Stepwise changes to a nanobody against a Kaistella T9SS type A sorting domain-containing protein

The starting nanobody covered a surface of β-strands and an adjoining loop on its target, a T9SS type A sorting domain-containing protein from Kaistella. This surface combined exposed hydrophobic side chains with flanking lysines. All structures and binding effects described here were computed, and none was measured.

Target sequence: MALDNIKVYENVLATQNATKSTLKFYPNPVKDILTISDVKEISSYTIFDISGKKVLSNSAKTSKLELNVSQLKPGMYVVKANSDGVLKTFKFIKK

Starting nanobody: EVQLVESGGGLVQAGGSLRLSCVASGIIIKNNLTAWYRQPPGNERDWVATILDSYLKYADSVKGRFTVSRDNAKNTLYLQMNSLEPEDTATYYCWDNKYEIWGQGTLVTVSS

The predicted pose of the binder on its target:
Amino acid sequence: MALDNIKVYENVLATQNATKSTLKFYPNPVKDILTISDVKEISSYTIFDISGKKVLSNSAKTSKLELNVSQLKPGMYVVKANSDGVLKTFKFIKK
Amino acid sequence: EVQLVESGGGLVQAGGSLRLSCVASGIIIKNNLTAWYRQPPGNERDWVATILDSYLKYADSVKGRFTVSRDNAKNTLYLQMNSLEPEDTATYYCWDNKYEIWGQGTLVTVSS
Repeated sequence: MALDNIKVYENVLATQNATKSTLKFYPNPVKDILTISDVKEISSYTIFDISGKKVLSNSAKTSKLELNVSQLKPGMYVVKANSDGVLKTFKFIKK
Repeated sequence: EVQLVESGGGLVQAGGSLRLSCVASGIIIKNNLTAWYRQPPGNERDWVATILDSYLKYADSVKGRFTVSRDNAKNTLYLQMNSLEPEDTATYYCWDNKYEIWGQGTLVTVSS
């Protein structure tokens, strides 16, 4: 199962120790529940719509989040999640 | 270090065209949500257009007249503005969502 939307979220800034993201998210596209998981604890997340407006934001204390996105309009969204002190970014499609 | 620099603003007559550029340095913008905003004199900063991968979206007031695009090889965001109106007079800013940074802005003045 390929999670292509995680693979190139530019978590790697010009560093000698290029590190691949361990954060996973599914399903994509998503209808109701977006699952976000990482090997380390996720401490916060923020979801932005295509215009850059924050549409959902909260703290967390879990390695596996299940977010109810059923109220979001269909479209493309960007997520920033803080995991292990690192801000990780990915995009998903809401259907 | 990490910055966005807009250019291409200036004085133009109504009905004219301008192309704005936003060059990013210290970051790569090709997969980020990047956007143009504008701040008319004495008003709040308003969203204008966004590009994210193949998704383009525009504010209703500029739809059909403005086109946002990105040249990934040059790490540059563009805004092509056609059929300019005096109401388009504003300082135009580019914005990168991933790093939450703004450019310094470039002033566009549309005279009647």

Residues are numbered sequentially along each chain, without an antibody numbering scheme.

Round 1. The binder received K30R, L33I and N97A. K30 had no stable contact, L33 in CDR1 lay against target I50, G52 and V78, and N97 in CDR3 touched target F48 and made a backbone hydrogen bond to K80. With these changes, predicted affinity slipped, and the starting design was kept. The variant could not be placed reliably, but branching at 33 or shortening at 97 may have loosened the packing.

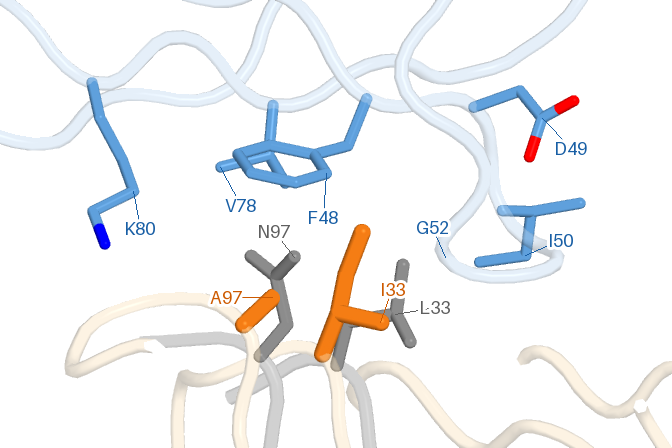
Binder L33I and N97A near target F48, I50, V78 and K80, with old side chains gray, new ones orange and target residues blue. Only one of the repeated predictions is pictured each time, with dashes for its possible hydrogen bonds; the text counts only contacts that most of the models share.

Round 2. I28N and N31H altered CDR1, where I28 had no lasting contact and the N31 backbone bonded to target K91. The pair was predicted to roughly preserve affinity and was not adopted. Binder N28 remained free and H31 kept the hydrogen bond, plausibly because a backbone contact depends little on the side chain.

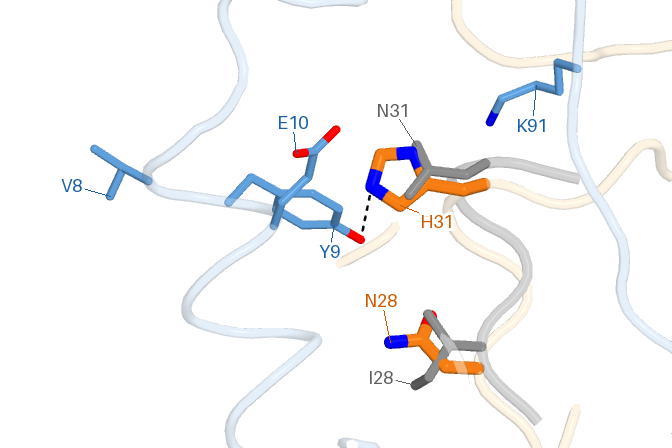
Binder N31H and I28N with target V8, Y9, E10 and K91.

Round 3. N32Q, K57I and K98N were combined. Binder N32 had no regular partner, K57 in CDR2 rested on target I50, and K98 in CDR3 met target T89. The variant's modelled interaction was weakened. No dependable pose emerged, although the shorter replacements for the lysines may have lost packing.

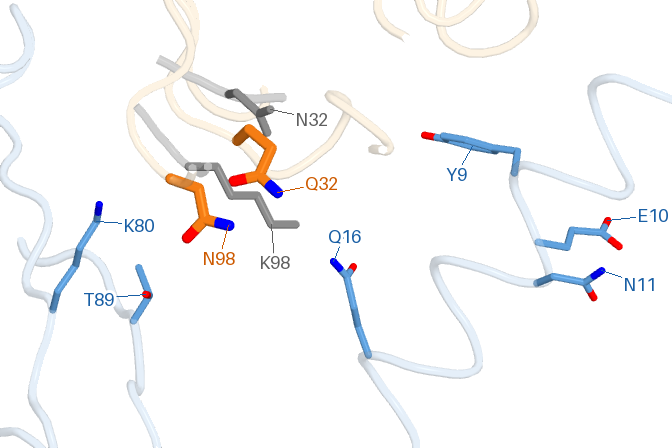
Binder K98N and N32Q with target N11, Q16, K80 and T89.

Round 4. L52I and D53R changed CDR2, where L52 contacted target I50, M76 and K91, and D53 formed a salt bridge with that lysine. Predicted affinity fell. The new contacts were uncertain, but an arginine facing target K91 would be expected to replace attraction with repulsion.

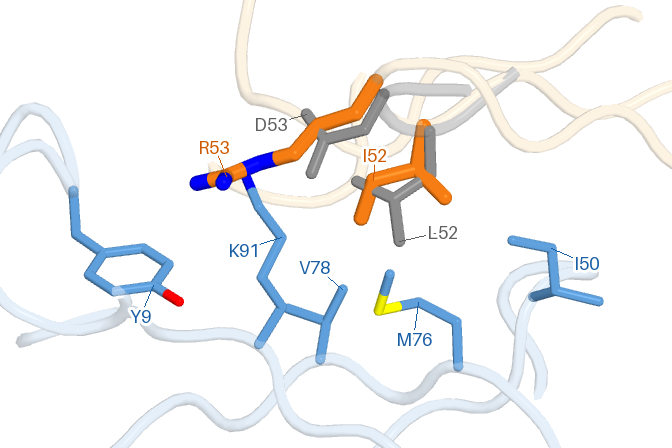
Binder L52I and D53R, overlaid on the earlier pose, with target I50, M76 and K91.

Round 5. N31W and L33I replaced the binder residues that bonded to target K91 and covered target I50, G52 and V78, respectively. Compared with the best design so far, they were predicted to reduce affinity. No reliable structure resulted, and either the bulky tryptophan or the β-branched isoleucine could have fitted poorly.

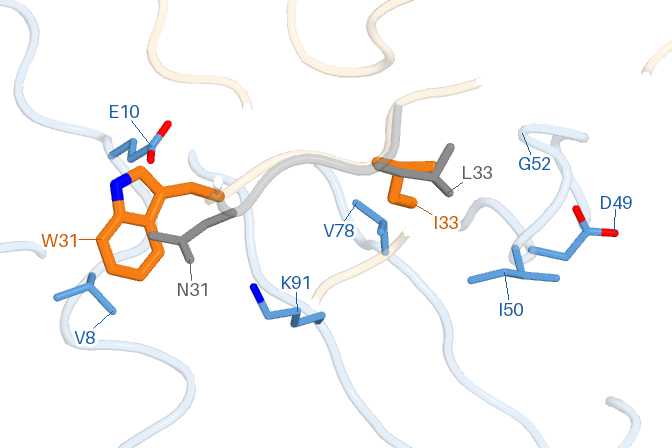
Binder L33I and N31W, overlaid on the earlier pose, with target I50, V78 and K91.

Round 6. L33T, T50Y and D53E were made together. Binder L33 and T50 both touched target I50, with T50 in CDR2 also bonding to its backbone, while binder D53 paired with target K91. The computed interaction was weakened. The pose was unresolved, though threonine may have supplied too little hydrophobic surface, or tyrosine may have crowded the target loop.

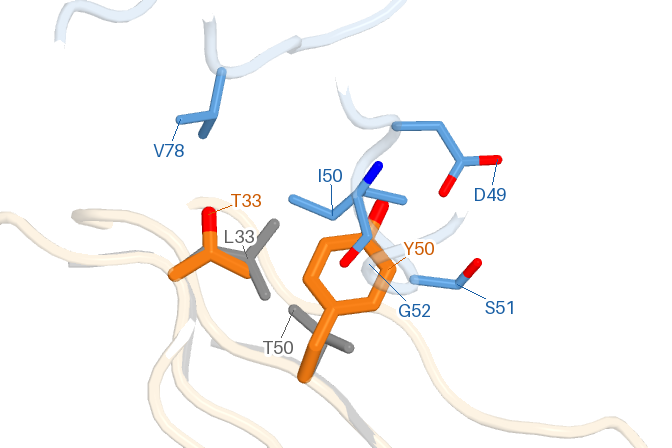
Binder T50Y and L33T, overlaid on the earlier pose, with target I50, S51 and V78.

Round 7. I28N was paired with T50S. Binder I28 had no stable partner, whereas T50 touched target I50 and bonded to its backbone. Predicted affinity climbed, and both changes were carried forward. The pose shifted, with binder S50 retaining both interactions and N28 still free. Losing the threonine methyl may have let the binder settle better, but the contacts did not explain the gain.

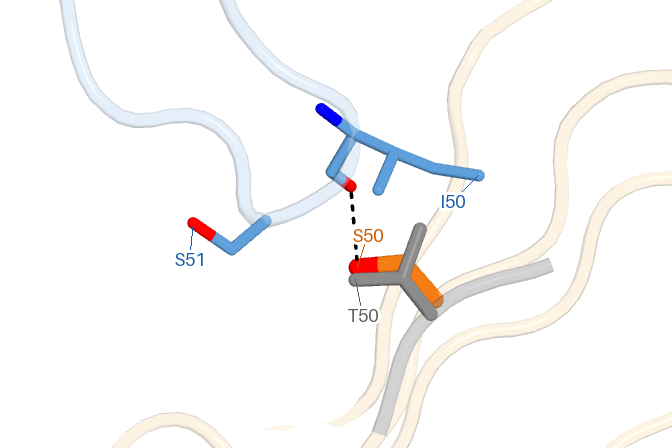
Binder T50S with target I50 and S51.

Round 8. S50T restored threonine at the binder position bonded to target I50, and D53G removed the side chain paired with target K91. The changes were predicted to reduce affinity sharply. The binder could not be positioned with confidence. Glycine cannot form the salt bridge, and the reversion may have added to the cost.

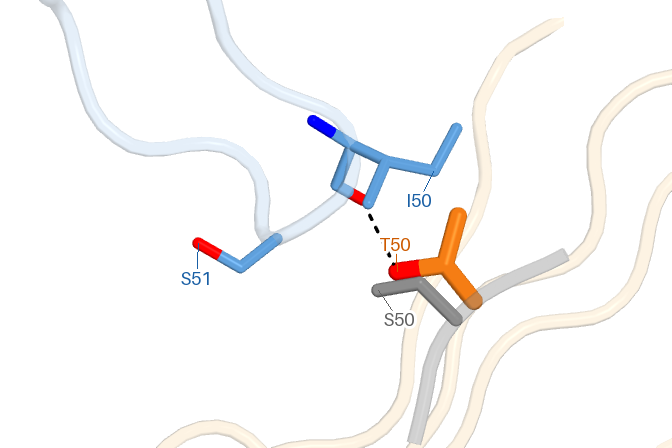
Binder S50T with target I50 and S51.

Round 9. D53W and N97Y put aromatic rings in place of the binder's salt-bridge partner for target K91 and the asparagine whose backbone bonded to target K80. The modelled interaction was greatly weakened. No trustworthy pose was obtained, leaving lost charge pairing and added bulk as possible causes.

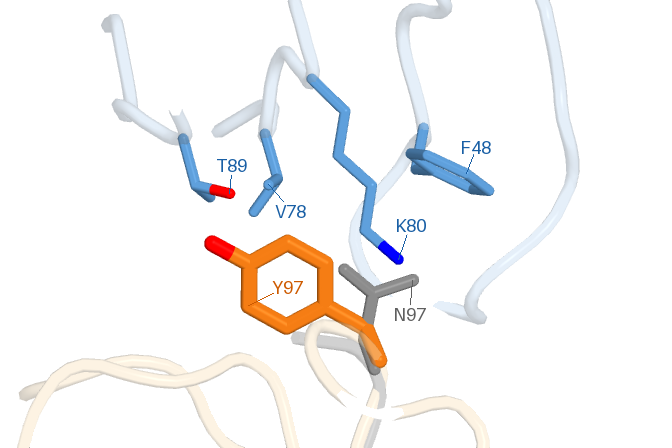
Binder N97Y, overlaid on the earlier pose, with target F48, V78, K80 and T89.

Round 10. D53T and Y55F altered CDR2, where D53 engaged target K91 and Y55 lay on target I50 and M76. Predicted affinity slipped. In a shifted pose, binder T53 only grazed target K91, and F55 kept only target M76. These losses apparently outweighed a new hydrogen bond from framework W47 to the backbone of target S51.

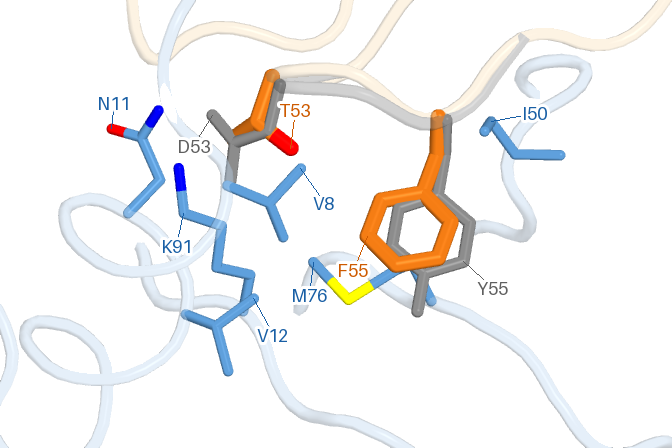
Binder Y55F and D53T with target I50, M76 and K91, the old binder overlaid on the new pose.

Round 11. L33Y, L52H and Y55W changed three binder residues surrounding target I50, which between them also reached target M76, V78 and K91. They were predicted to lower affinity substantially. The resulting contacts were unclear, but this hydrophobic cluster may have had little tolerance for larger or more polar side chains.

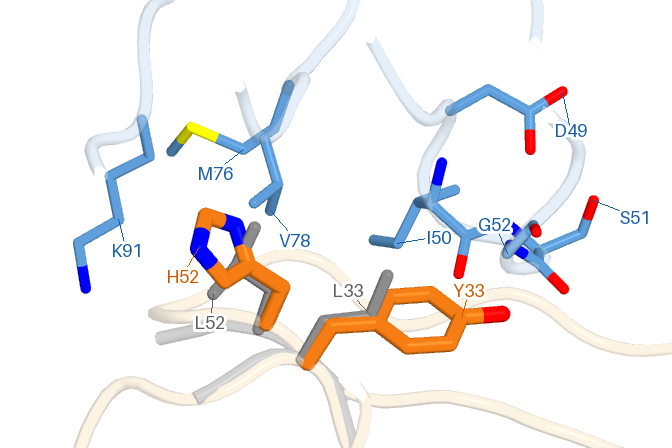
Binder L33Y and L52H, overlaid on the earlier pose, with target I50, M76 and V78.

Round 12. S50Y, D53Q and N97V replaced binder residues that made polar contacts with target I50, K91 and K80, respectively. The computed interaction was much weaker, and no pose was well supported. Crowding by tyrosine, loss of the negative charge and branching at 97 could each have contributed.

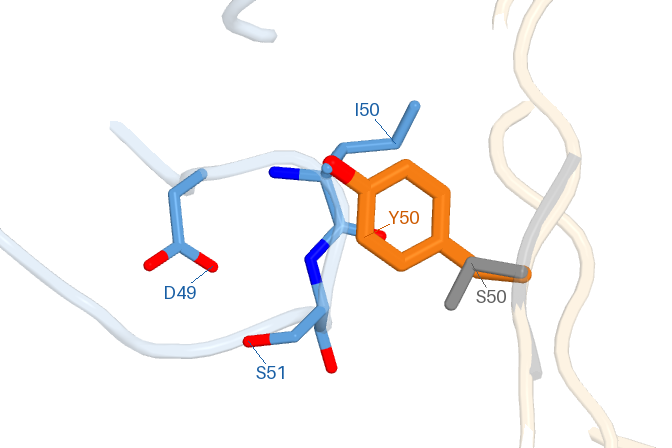
Binder S50Y, overlaid on the earlier pose, with target D49, I50 and S51.

Round 13. S50T, D53G and N97L changed the same binder partners of target I50, K91 and K80. Predicted affinity declined. Binder T50 kept its hold on target I50, and L97 lay against target F48, V78 and K80, but G53 made no lasting contact. Binder E100 gained a salt bridge to target K54, while N31, L33 and L52 lost contacts with target K91, V78 and M76, respectively. The gains in CDR3 seemingly did not offset the losses in the other loops.

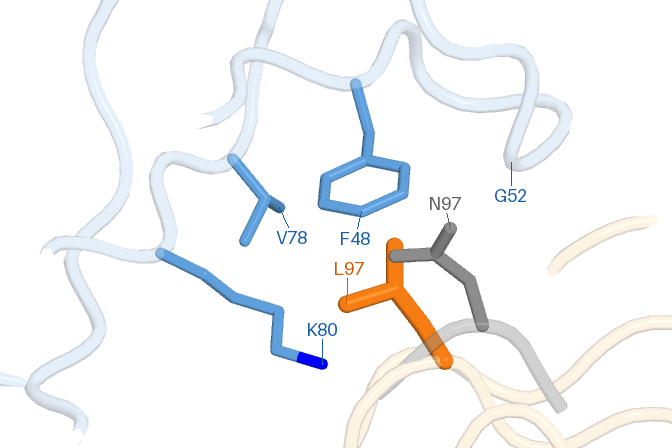
Binder N97L with target F48, V78 and K80.

Round 14. S50D and Y55F were introduced where binder S50 bonded to the backbone of target I50 and binder Y55 covered target I50 and M76. The pair was predicted to reduce affinity markedly. Placement was uncertain, but burying a carboxylate against the hydrophobic loop could have been costly, as could losing the tyrosine hydroxyl.

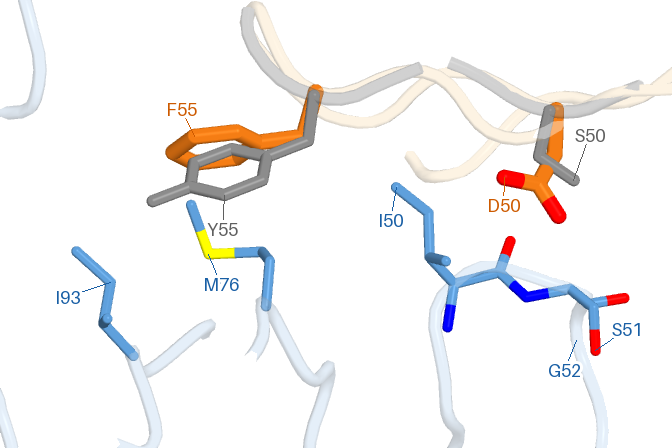
Binder Y55F and S50D, overlaid on the earlier pose, with target I50, S51 and M76.

Round 15. N31H, D53E and N97F replaced two binder partners of target K91 and one of target K80. The modelled interaction was weakened. All three kept their polar contacts, while E53 added packing against target M76, and F97 against target F48, V78 and K80. Binder Y55 gained target G75, but it and S50 lost packing on target I50, and framework Y37 lost its hydrogen bond to target S51. A looser hold on that loop was the likely cost.

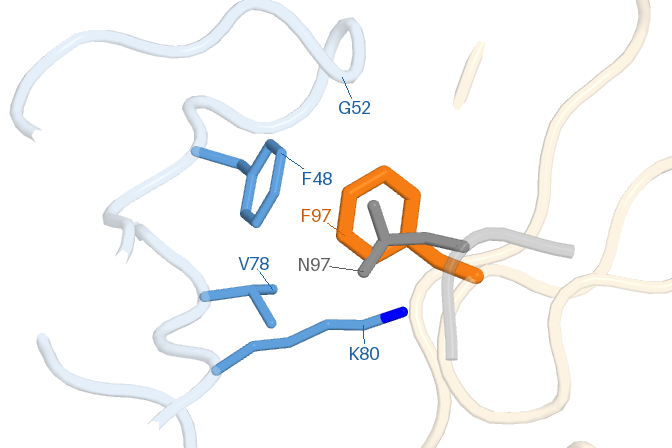
Binder N97F with target F48, V78 and K80.

Round 16. N31H, K57Y and K98F were combined. Binder N31 bonded to target K91, K57 rested on target I50, and K98 only brushed target K80 and T89. Predicted affinity rose, and all three were retained. In a shifted pose, binder H31 had no stable contact, Y57 stayed on target I50, and F98 met target L87 and T89 while making a backbone bond to K80. Binder W47, L52 and E100 gained target I50, V78 and K54, respectively, although S50, L52 and D53 each lost some packing. The aromatic rings probably suited these nonpolar patches better than lysines, but neither was tested alone.

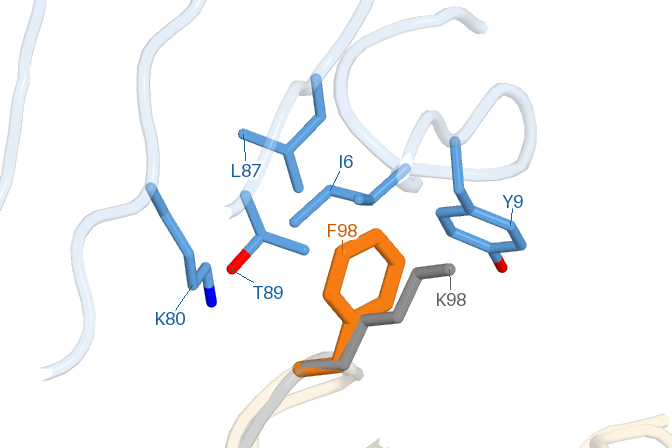
Binder K98F with target K80, L87 and T89, the old binder overlaid on the new pose.

Round 17. F98Y and E100W altered CDR3, where F98 contacted target K80, L87 and T89, and E100 touched target F48 and bridged K54 and K80. Relative to the best design so far, they were predicted to reduce affinity greatly. Binder Y98 lost target L87, and W100 kept only target F48, although binder D53 regained packing on target K91. Losing the salt bridges was a likely cause, possibly compounded by the new hydroxyl at 98.

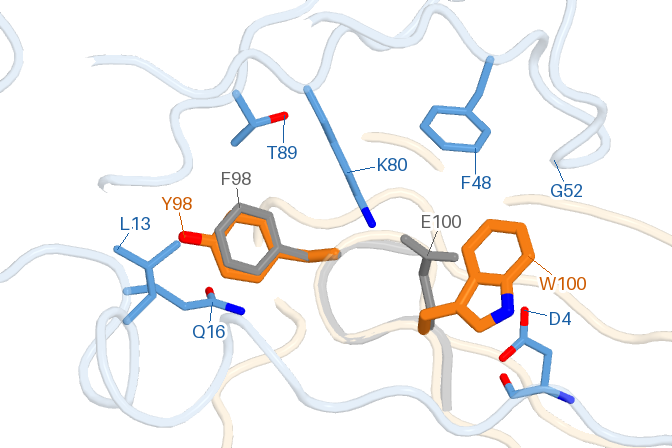
Binder F98Y and E100W with target F48, K80 and T89, the old binder overlaid on the new pose.

Round 18. N97Q and Y99S were made in CDR3. Binder N97 touched target F48 and made a backbone bond to K80, while Y99 scarcely reached target Y9. The modelled interaction was greatly strengthened, and both changes were kept. Binder Q97 lay across target F48 and V78 and hydrogen-bonded to T89, whereas S99 had no regular partner. In CDR1, N28 gained contacts with target N11 and Q16, and the K30 backbone bonded to target Q16. Glutamine's extra length may have allowed both packing and bonding, and removing the tyrosine may have let CDR1 approach.

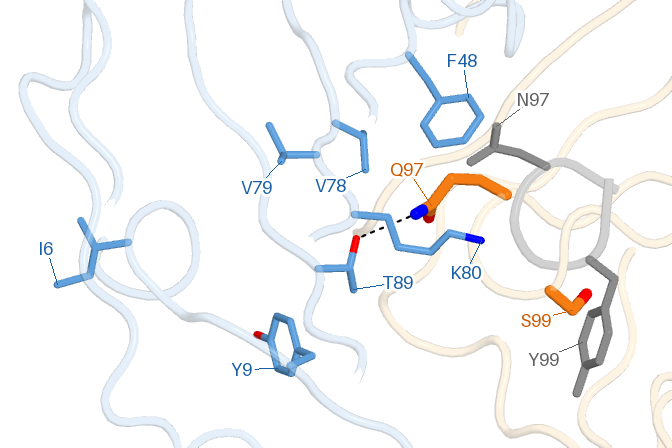
Binder N97Q and Y99S with target Y9, F48, V78 and T89.

The round 18 design was the best overall, carrying I28N, N31H, T50S, K57Y, N97Q, K98F and Y99S. It was predicted to bind far better than the starting nanobody, and its interface was modelled with confidence.

Final nanobody: EVQLVESGGGLVQAGGSLRLSCVASGINIKHNLTAWYRQPPGNERDWVASILDSYLYYADSVKGRFTVSRDNAKNTLYLQMNSLEPEDTATYYCWDQFSEIWGQGTLVTVSS

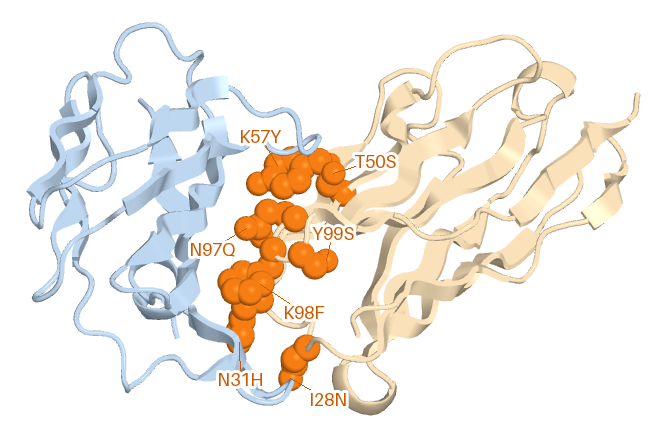
The final complex, with the target pale blue, the binder pale orange and side chains that differ from the start as orange spheres.

The predictions favored close hydrophobic cover of target I50, M76 and V78, supplied by leucines at binder 33 and 52 and aromatic rings at 47, 55 and 57. Beside these, a small, neutral serine at binder 50 and framework Y37 bonded to the target loop's backbone. In CDR3, the preferred arrangement had W95 on target F48, a glutamine at 97 able to pack and hydrogen-bond, and phenylalanine at 98 against target L87 and T89, accompanied by a small residue at 99. Polar CDR1 residues extended the interface to target N11 and Q16.

The predictions also favored acidic partners for the target's lysines, with binder D53 facing K91 and binder E100 facing K54 and K80. Every variant that replaced either fared worse, even with glutamate at 53. Also disfavored were variants that replaced binder L33 or L52, put tyrosine or aspartate at 50, or put a nonpolar or aromatic residue at 97. Because changes were always made in groups, these preferences for individual positions remained inferences.